# Fitting a nanobody to the loops and strands of an Rrf2 regulator

A binder for this site has to deal with mixed chemistry. A loop presents tryptophan, proline and valine right beside charged side chains, while the neighboring strands and loops add acids, bases and backbone groups. Covering the nonpolar parts can pay, but any polar group that loses its water in the process needs a new partner.

The target is an Rrf2 family transcriptional regulator from unclassified Candidatus Omnitrophota, possibly a single domain of it, and the binder is a 113-residue nanobody. None of these nanobodies has been made or assayed, so all structures and binding effects are predictions.

Target sequence: MKISAKTEYACQALLELALHWPKVEPVQINTIADKHKISLKFLPHILLQLKQFGYVESSRGQKGGYLLAKSPKEISLVDVVTHFNDLKIKGPVQRSKGKVGNVLAAIWEETDQVLLNHLKNINFEDIAQRERKLTKIPMYTI

Starting nanobody: QVQLQESGGGLVQPGGSLRLSCAASGTILSNHATGWYRQAPGKERELVASISKGGSLGYAESVEGRFTISRDNVKNTLYLQMNSLKPEDTAMYYCRDARYGSWGQGTQVTVSS

The predicted pose of the binder on its target:
């Protein structure tokens, strides 16, 4: 499965905001970009789309920025990926259509369903909890 | 000019209840995320509860199930209903608007036997 850079940036932005939930102080766009190494060329458009989808809210002014519009428990990973049209599953061979009894097509459909069911069970509270665990045991690089 | 006025604090016994109010002027509370913070002596200020612009609720783990945040958009007032109060809830309580950078005077809540 391949996720576009745009979808990855959207998920990283949502993760940063989920880590701040339920705080009321908005997160500035530069903080999101710097922490997650996201291009400021694309991030404003991504945040606008997330706002249009109902995942984030924004405020203006000197102390302005972004917050989640709802609890991270209510933001599923599969829904975010679907809104960006990135939930495409391609095997090494194009799936055939039309014939009753195509066992490989049935196997690929079952595989797709397992993937979708896995993604449906992951919300941004789950992702935030995993991130918090990882940051308690930092990896040192030389 | 934005002004936030907290009220409703006081002295209460453990297990008691209080309702805090935050009257706002110069801002419309429903246009922003808003919430309650508290600061106990010698501790950092911490979030207690929040309500998003669209009405979604968030709570600190220490108060979940005991405290309820709400917003009255007609009165432009934020509330915190505090039930089953514990001595560790003793603090100065502040309301906060997401866009407003300064803190009000707060309202003192003291829970002691």
């Amino acid at each position: 499965m391949k996720i576009s850079a745009k979808t990855e940036y959207a998920c990283q932005a949502l993760l940063e905001l989920a880590l701040h939930w339920p705080k009321v102080e908005p997160v500035q766009i530069n903080t999101i970009a710097d922490k997650h190494k996201i291009s400021l060329k694309f991030l404003p458009h991504i945040l606008l789309q997330l706002k249009q989808f109902g995942y984030v809210e924004s405020s203006r002014g000197q102390k302005g920025g972004y917050l989640l519009a709802k609890s991270p428990k209510e933001i599923s990973l599969v829904d975010v990926v679907t809104h960006f049209n990135d939930l495409k599953i391609k095997g090494p061979v194009q799936r055939s259509k039309g014939k009753v009894g195509n066992v490989l097509a049935a196997i690929w459909e079952e595989t797709d369903q397992v993937l979708l069911n896995h993604l449906k069970n992951i919300n941004f509270e789950d992702i935030a909890q995993r991130e918090r665990k990882l940051t308690k045991i930092p990896m040192y690089t030389i | 000019q934005v002004q936030l006025q907290e009220s409703g604090g006081g002295l209460v016994q453990p297990g008691g209840s209080l309702r805090l109010s935050c009257a706002a002027s110069g801002t419309i509370l429903s246009n922003h995320a808003t919430g309650w913070y508290r600061q106990a002596p010698g501790k950092e200020r911490e979030l207690v509860a929040s309500i998003s612009k669209g009405g979604s609720l968030g709570y600190a783990e220490s108060v979940e199930g005991r405290f309820t945040i709400s917003r009255d958009n007609v009165k432009n007032t934020l509330y915190l209903q505090m039930n089953s109060l514990k001595p560790e809830d003793t603090a100065m309580y502040y309301c906060r608007d997401a866009r407003y950078g300064s803190w009000g005077q707060g309202t003192q809540v003291t829970v002691s036997s």

Numbering is sequential along each chain rather than following an antibody scheme. At the start, the nanobody's Ala33, Tyr37, Leu47, Ser50, Arg96 and Ala98 meet the target loop from Pro22 to Pro26. In CDR2, Ser52, Lys53 and Ser56 reach the target's Glu57, Ala69 and Lys70. Each mutant is made from, and compared with, the best design so far, called the template.

## A33M

Replacing Ala33 in CDR1 with methionine is predicted to be beneficial. The alanine rests against the target's Val24, whereas methionine reaches Trp21, Pro22 and the strand residue Leu67. A long, flexible side chain probably suits this nonpolar cluster because it can bend to cover more of it. The gain comes even though the binder's Ser56 loses its hydrogen bond to the backbone of target Ala69. This mutant becomes the template.

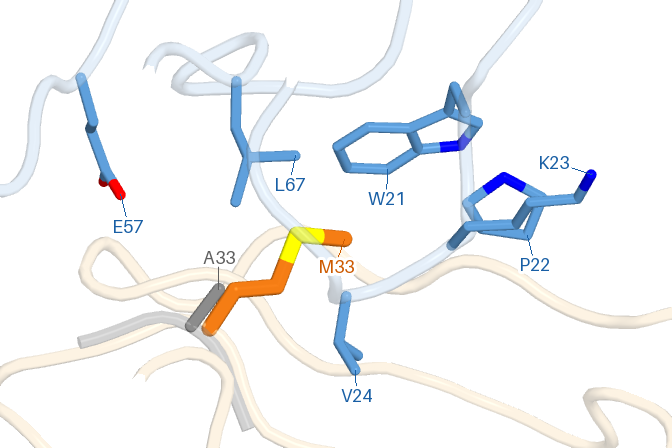
A33M near target Trp21, Pro22, Val24 and Leu67, with the old side chain in gray, the new one in orange and target residues in blue. These views use one predicted model apiece and draw its polar contacts as dashes; the text goes by what most predictions agree on, which may be fewer bonds.

## G58Y/R99K

With G58Y in CDR2 and R99K in CDR3, the modelled interface improves. Gly58 only grazes the target's Trp21 and Pro22, but tyrosine sits against Pro22, a common pairing of aromatic and proline rings. Arg99 has no lasting contact, and the lysine just brushes target Arg60.

The surroundings shift too. The binder's Met33 gains a backbone hydrogen bond to target Glu57, Gly54 bonds backbone to backbone with Ala69, and Ser56 settles against Ser71. Meanwhile, Leu47 leaves target Lys23, and Ser50 gives up its hydrogen bond and packing with Pro22. The mutations arrive together, so neither can take sole credit, and both are carried forward.

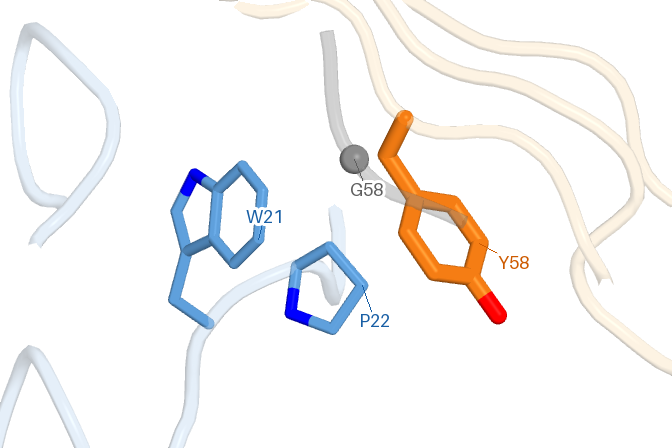
G58Y beside the target's Trp21 and Pro22.

## A98G

Trimming Ala98 in CDR3 to glycine is predicted to be strongly deleterious. The alanine makes only glancing contact with target Val24, Pro26, Glu57, Ser59 and Leu67, yet without its methyl group the nanobody cannot be placed reliably. Such light contacts do not explain so large an effect. The template keeps Ala98.

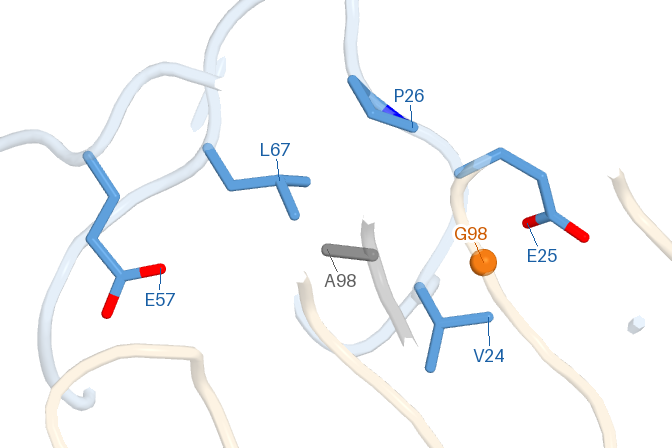
A98G among target Val24, Glu25, Pro26, Glu57 and Leu67.

## M33F/S52L

Together, M33F in CDR1 and S52L in CDR2 are expected to hurt badly. In the template, Met33 lies along target Trp21 through Val24 and against Leu67, while Ser52 hydrogen-bonds to the Ala69 backbone. The double mutant has no well-defined binding mode. A rigid ring may not fit where methionine does, or leucine may be too big for the serine's place, and this pair cannot separate the two. Neither mutation is kept.

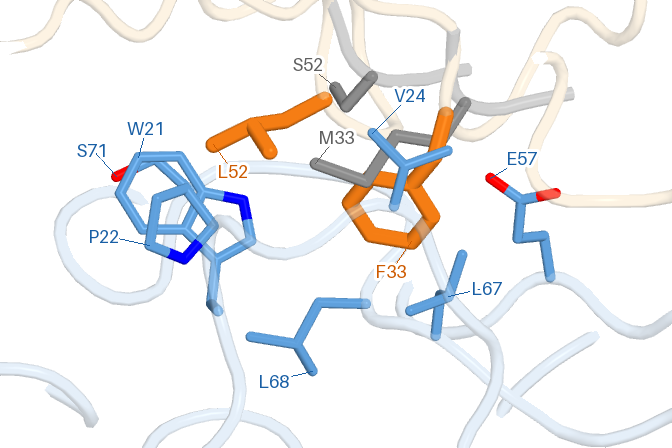
M33F/S52L overlaid on the template's pose, near target Trp21, Pro22, Val24, Glu57, Leu67, Leu68 and Ser71.

## R96F

Predicted binding is sharply reduced when phenylalanine replaces Arg96 in CDR3. The arginine lies against the target's Glu25 and forms a salt bridge with it, whereas the mutant's position on the target is uncertain. A bulky, nonpolar ring is plausibly a poor neighbor for that carboxylate, although charge and shape change at once here. Arg96 stays.

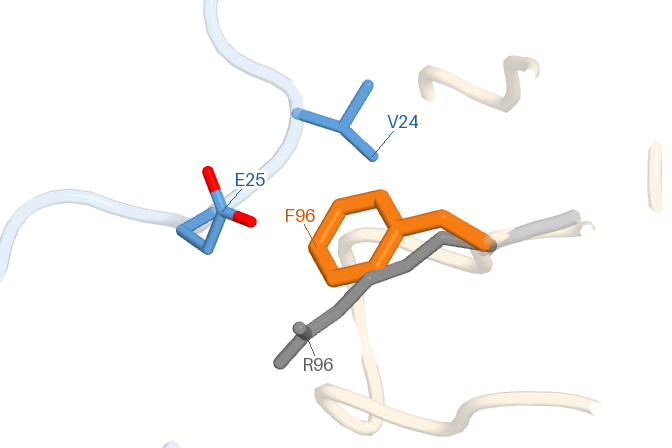
R96F overlaid on the template's pose, beside target Val24 and Glu25.

## S56A

The S56A mutant, altered in CDR2, is predicted to bind much worse. Ser56 nestles against target Lys70 and Ser71, hydrogen-bonding to the Ser71 backbone and to Glu74 on the adjoining helix. With alanine, no dependable complex emerges. Since the mutation removes only the hydroxyl, that group's hydrogen bonding is the likely missing ingredient. The template retains serine.

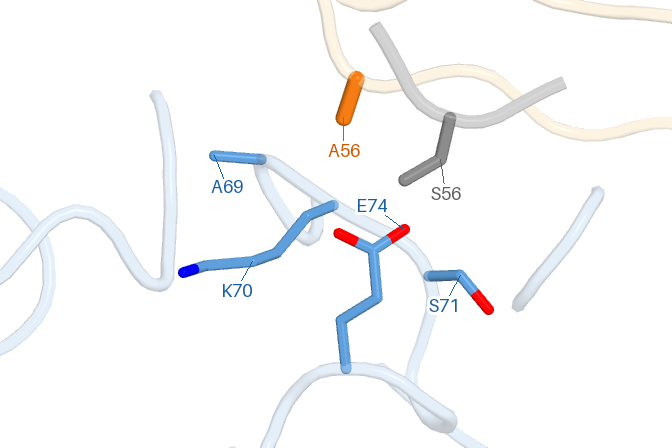
S56A next to target Ala69, Lys70, Ser71 and Glu74.

## H32Q

Exchanging His32 in CDR1 for glutamine makes the modelled interface deteriorate severely. The histidine only skims the target strand at Glu57 and Ser58, but the mutant has no convincing orientation. The contacts offer little explanation, though the ring might help shape the loop that carries Met33. The mutation is dropped.

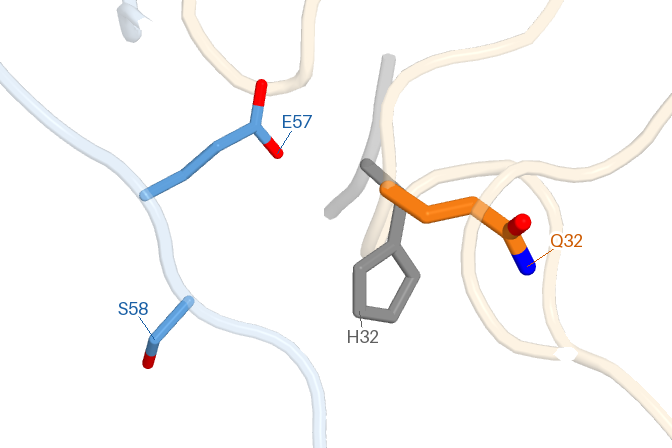
H32Q alongside the target's Glu57 and Ser58.

## S56L

Leucine at position 56 of CDR2 is predicted to be highly deleterious. Where serine hydrogen-bonds to target Ser71 and Glu74, leucine offers only hydrocarbon, and the docking becomes unreliable. Together with S56A, this suggests that extra nonpolar surface cannot substitute for the hydroxyl. Ser56 remains.

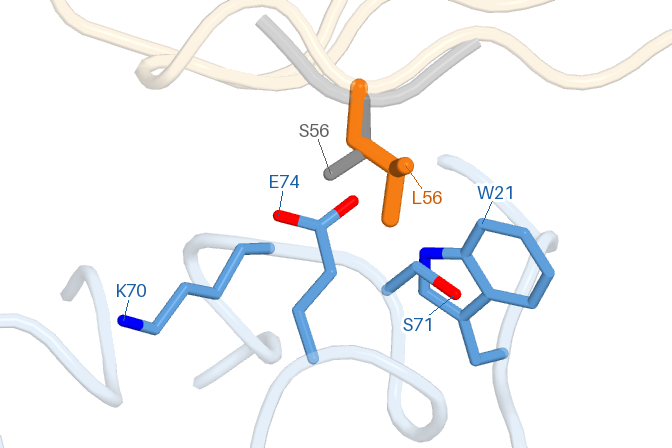
S56L overlaid on the template's pose, with target Trp21, Lys70, Ser71 and Glu74.

## G54R

Putting arginine in place of the nanobody's Gly54 is expected to hurt a great deal. This CDR2 glycine makes a main-chain hydrogen bond with target Ala69, and the mutant finds no clear seat on the target. Glycine permits close approaches and backbone angles that other residues resist, so arginine may crowd the contact or distort the turn. The template is unchanged.

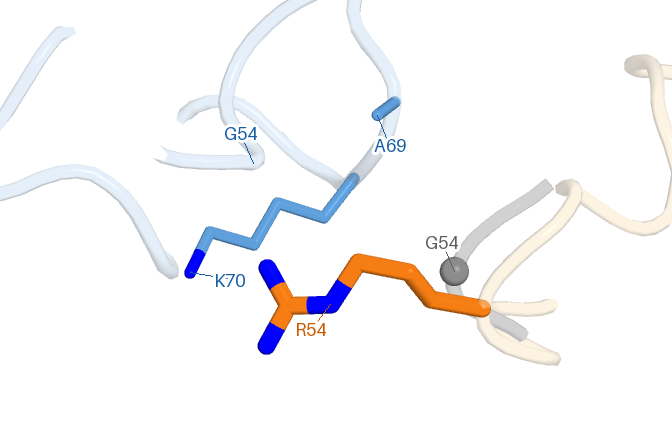
The binder's G54R overlaid on the template's pose, near the target's own Gly54, Ala69 and Lys70.

## S50L

For S50L, at the start of CDR2, predicted binding is greatly reduced. Ser50 is only in faint contact with target Pro22 and Val24, and the leucine mutant cannot be positioned with confidence. Those target residues are nonpolar, but the binder's Met33 already contacts both, so there may be no room for a larger group. Serine is kept.

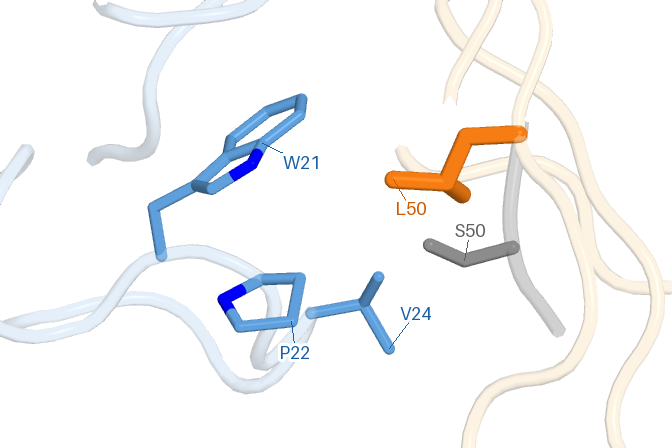
S50L facing target Trp21, Pro22 and Val24.

## R96Q

Glutamine at position 96 of CDR3 is predicted to be neutral. The packing and salt bridge with target Glu25 disappear, leaving a light touch on Val24, while the binder's Ala98 moves against Pro26. The salt bridge therefore seems dispensable, and the trouble with R96F is more likely the ring's shape or nonpolar character than the lost charge. With no clear gain, the template keeps arginine.

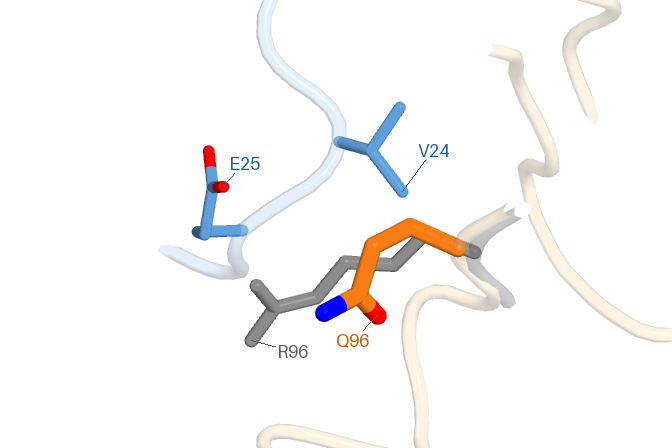
R96Q near the target's Val24 and Glu25.

## S52A

Changing Ser52 in CDR2 to alanine is expected to help. The serine's hydrogen bond to the target Ala69 backbone gives way to contact between the alanine and Trp21. A hydroxyl must shed water to make such a bond, so a methyl group against the indole may be the better bargain. It also suggests that hydroxyl loss alone does not account for the M33F/S52L result. Ala52 joins the template.

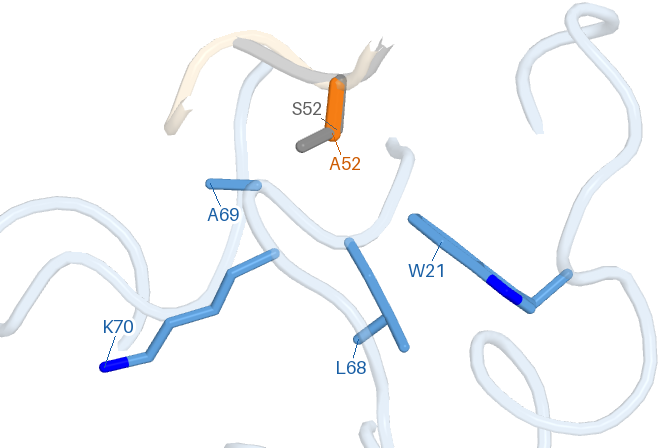
S52A with target Trp21, Leu68, Ala69 and Lys70.

## A98G

Made in the template that carries Ala52, the CDR3 mutation A98G is predicted to bind better. Glycine, like alanine, is only loosely in touch with target Val24, Pro26, Ser59 and Leu67. The gains lie on either side: the binder's Arg96 hydrogen-bonds to the Val24 backbone, the Lys99 backbone bonds to Ser59, and Tyr100 leans on Lys63.

The same mutation was strongly deleterious before, and the two templates differ only by S52A. One reading is that a more flexible CDR3 can settle closer, but only when CDR2 is favorably seated. Gly98 is carried forward.

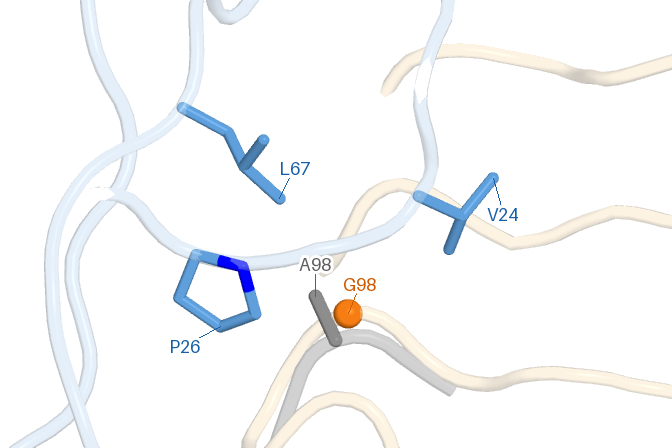
A98G in the Ala52 template, near target Val24, Pro26 and Leu67.

## S56D

With aspartate at position 56 of CDR2, the modelled interface deteriorates. Like serine, it contacts target Trp21, Lys70 and Ser71 and bonds to the Ser71 backbone. However, the hydrogen bond to Glu74 is replaced by two negative charges close together. That repulsion probably outweighs a regained bond between the binder's Ser50 and the target Pro22 backbone. No replacement tried here can donate a side-chain hydrogen bond to Glu74, and Ser56 stays.

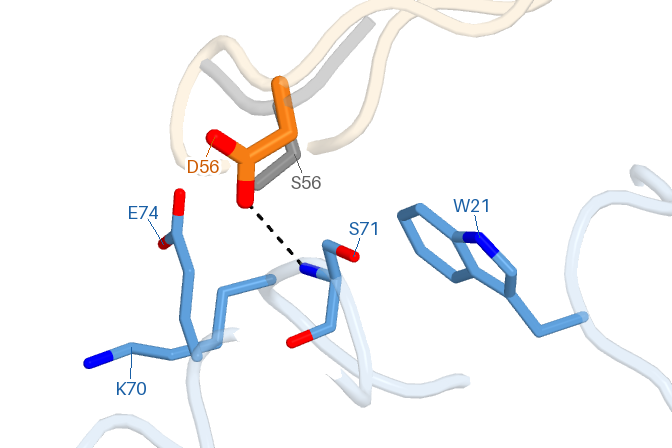
S56D among target Trp21, Lys70, Ser71 and Glu74.

## D97E

Lengthening Asp97 in CDR3 to glutamate is predicted to be severely deleterious. The aspartate hardly meets the target, brushing only Val24, yet the mutant has no trustworthy bound arrangement. Charge is conserved and the contacts do not explain the loss, which could reflect a role in shaping CDR3. Asp97 is retained.

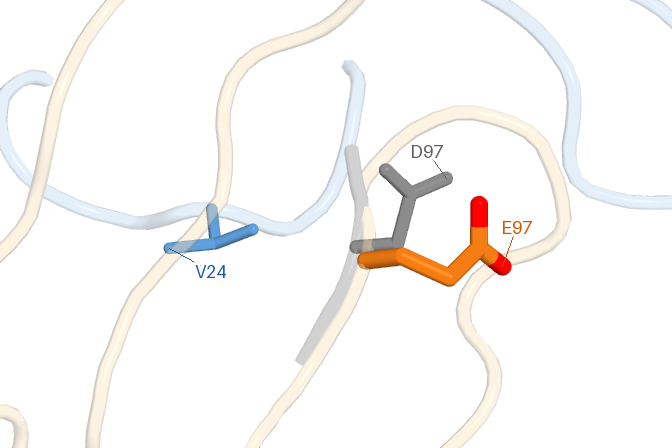
D97E beside the target's Val24.

## N31L/L57T

Combining N31L in CDR1 with L57T in CDR2 leaves predicted binding much reduced. Asn31 is marginally in contact with target Glu57 and leucine loses even that, while binder position 57 stays off the target with either side chain. Elsewhere, Arg96 loses its bond to the target Val24 backbone, and Ser50 gains one to the Pro22 backbone. The effect appears indirect and cannot be assigned to either mutation. Both are discarded.

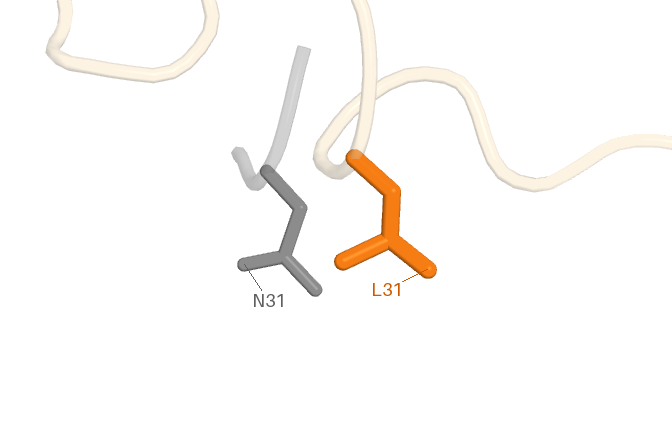
N31L, with no target residue close enough to be drawn.

## The final design

The best design carries A33M, S52A, G58Y, A98G and R99K. It is predicted to bind far better than the starting nanobody, with a confidently modelled interface.

Final nanobody: QVQLQESGGGLVQPGGSLRLSCAASGTILSNHMTGWYRQAPGKERELVASIAKGGSLYYAESVEGRFTISRDNVKNTLYLQMNSLKPEDTAMYYCRDGKYGSWGQGTQVTVSS

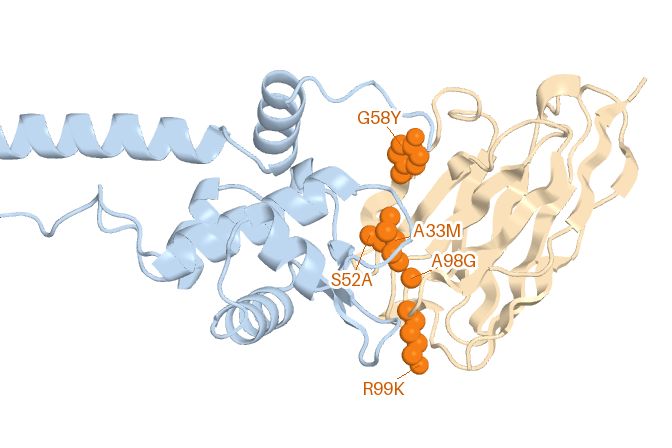
The whole final complex, with the target in pale blue, the binder in pale orange and side chains that differ from the start as orange spheres.

## What this target wants

The predictions favor well-fitted nonpolar cover for the target's Trp21, Pro22, Val24 and Leu67. On the binder, that means a flexible methionine at 33 and a small alanine at 52, with Tyr58 and Leu47 against Pro22 and Tyr37 against Val24. Tyr58 and Lys99 are supported only as a pair.

Around this patch, the predictions favor precise hydrogen bonds: a small donor, serine, at binder position 56 for target Ser71 and Glu74, glycine at 54 for the Ala69 backbone, and His32 and the Met33 backbone for Glu57. Position 96 accepts a long polar side chain, charged or not. Glycine at 98 is favored only alongside Ala52, where CDR3 reaches target Ser59, Lys63 and Gly64.

The models argue against bulk at binder positions 50 and 54, phenylalanine at 96, a nonpolar or acidic residue at 56, and the M33F/S52L and N31L/L57T pairs. They also favor keeping His32 and Asp97, since even a residue with little target contact can be costly to change.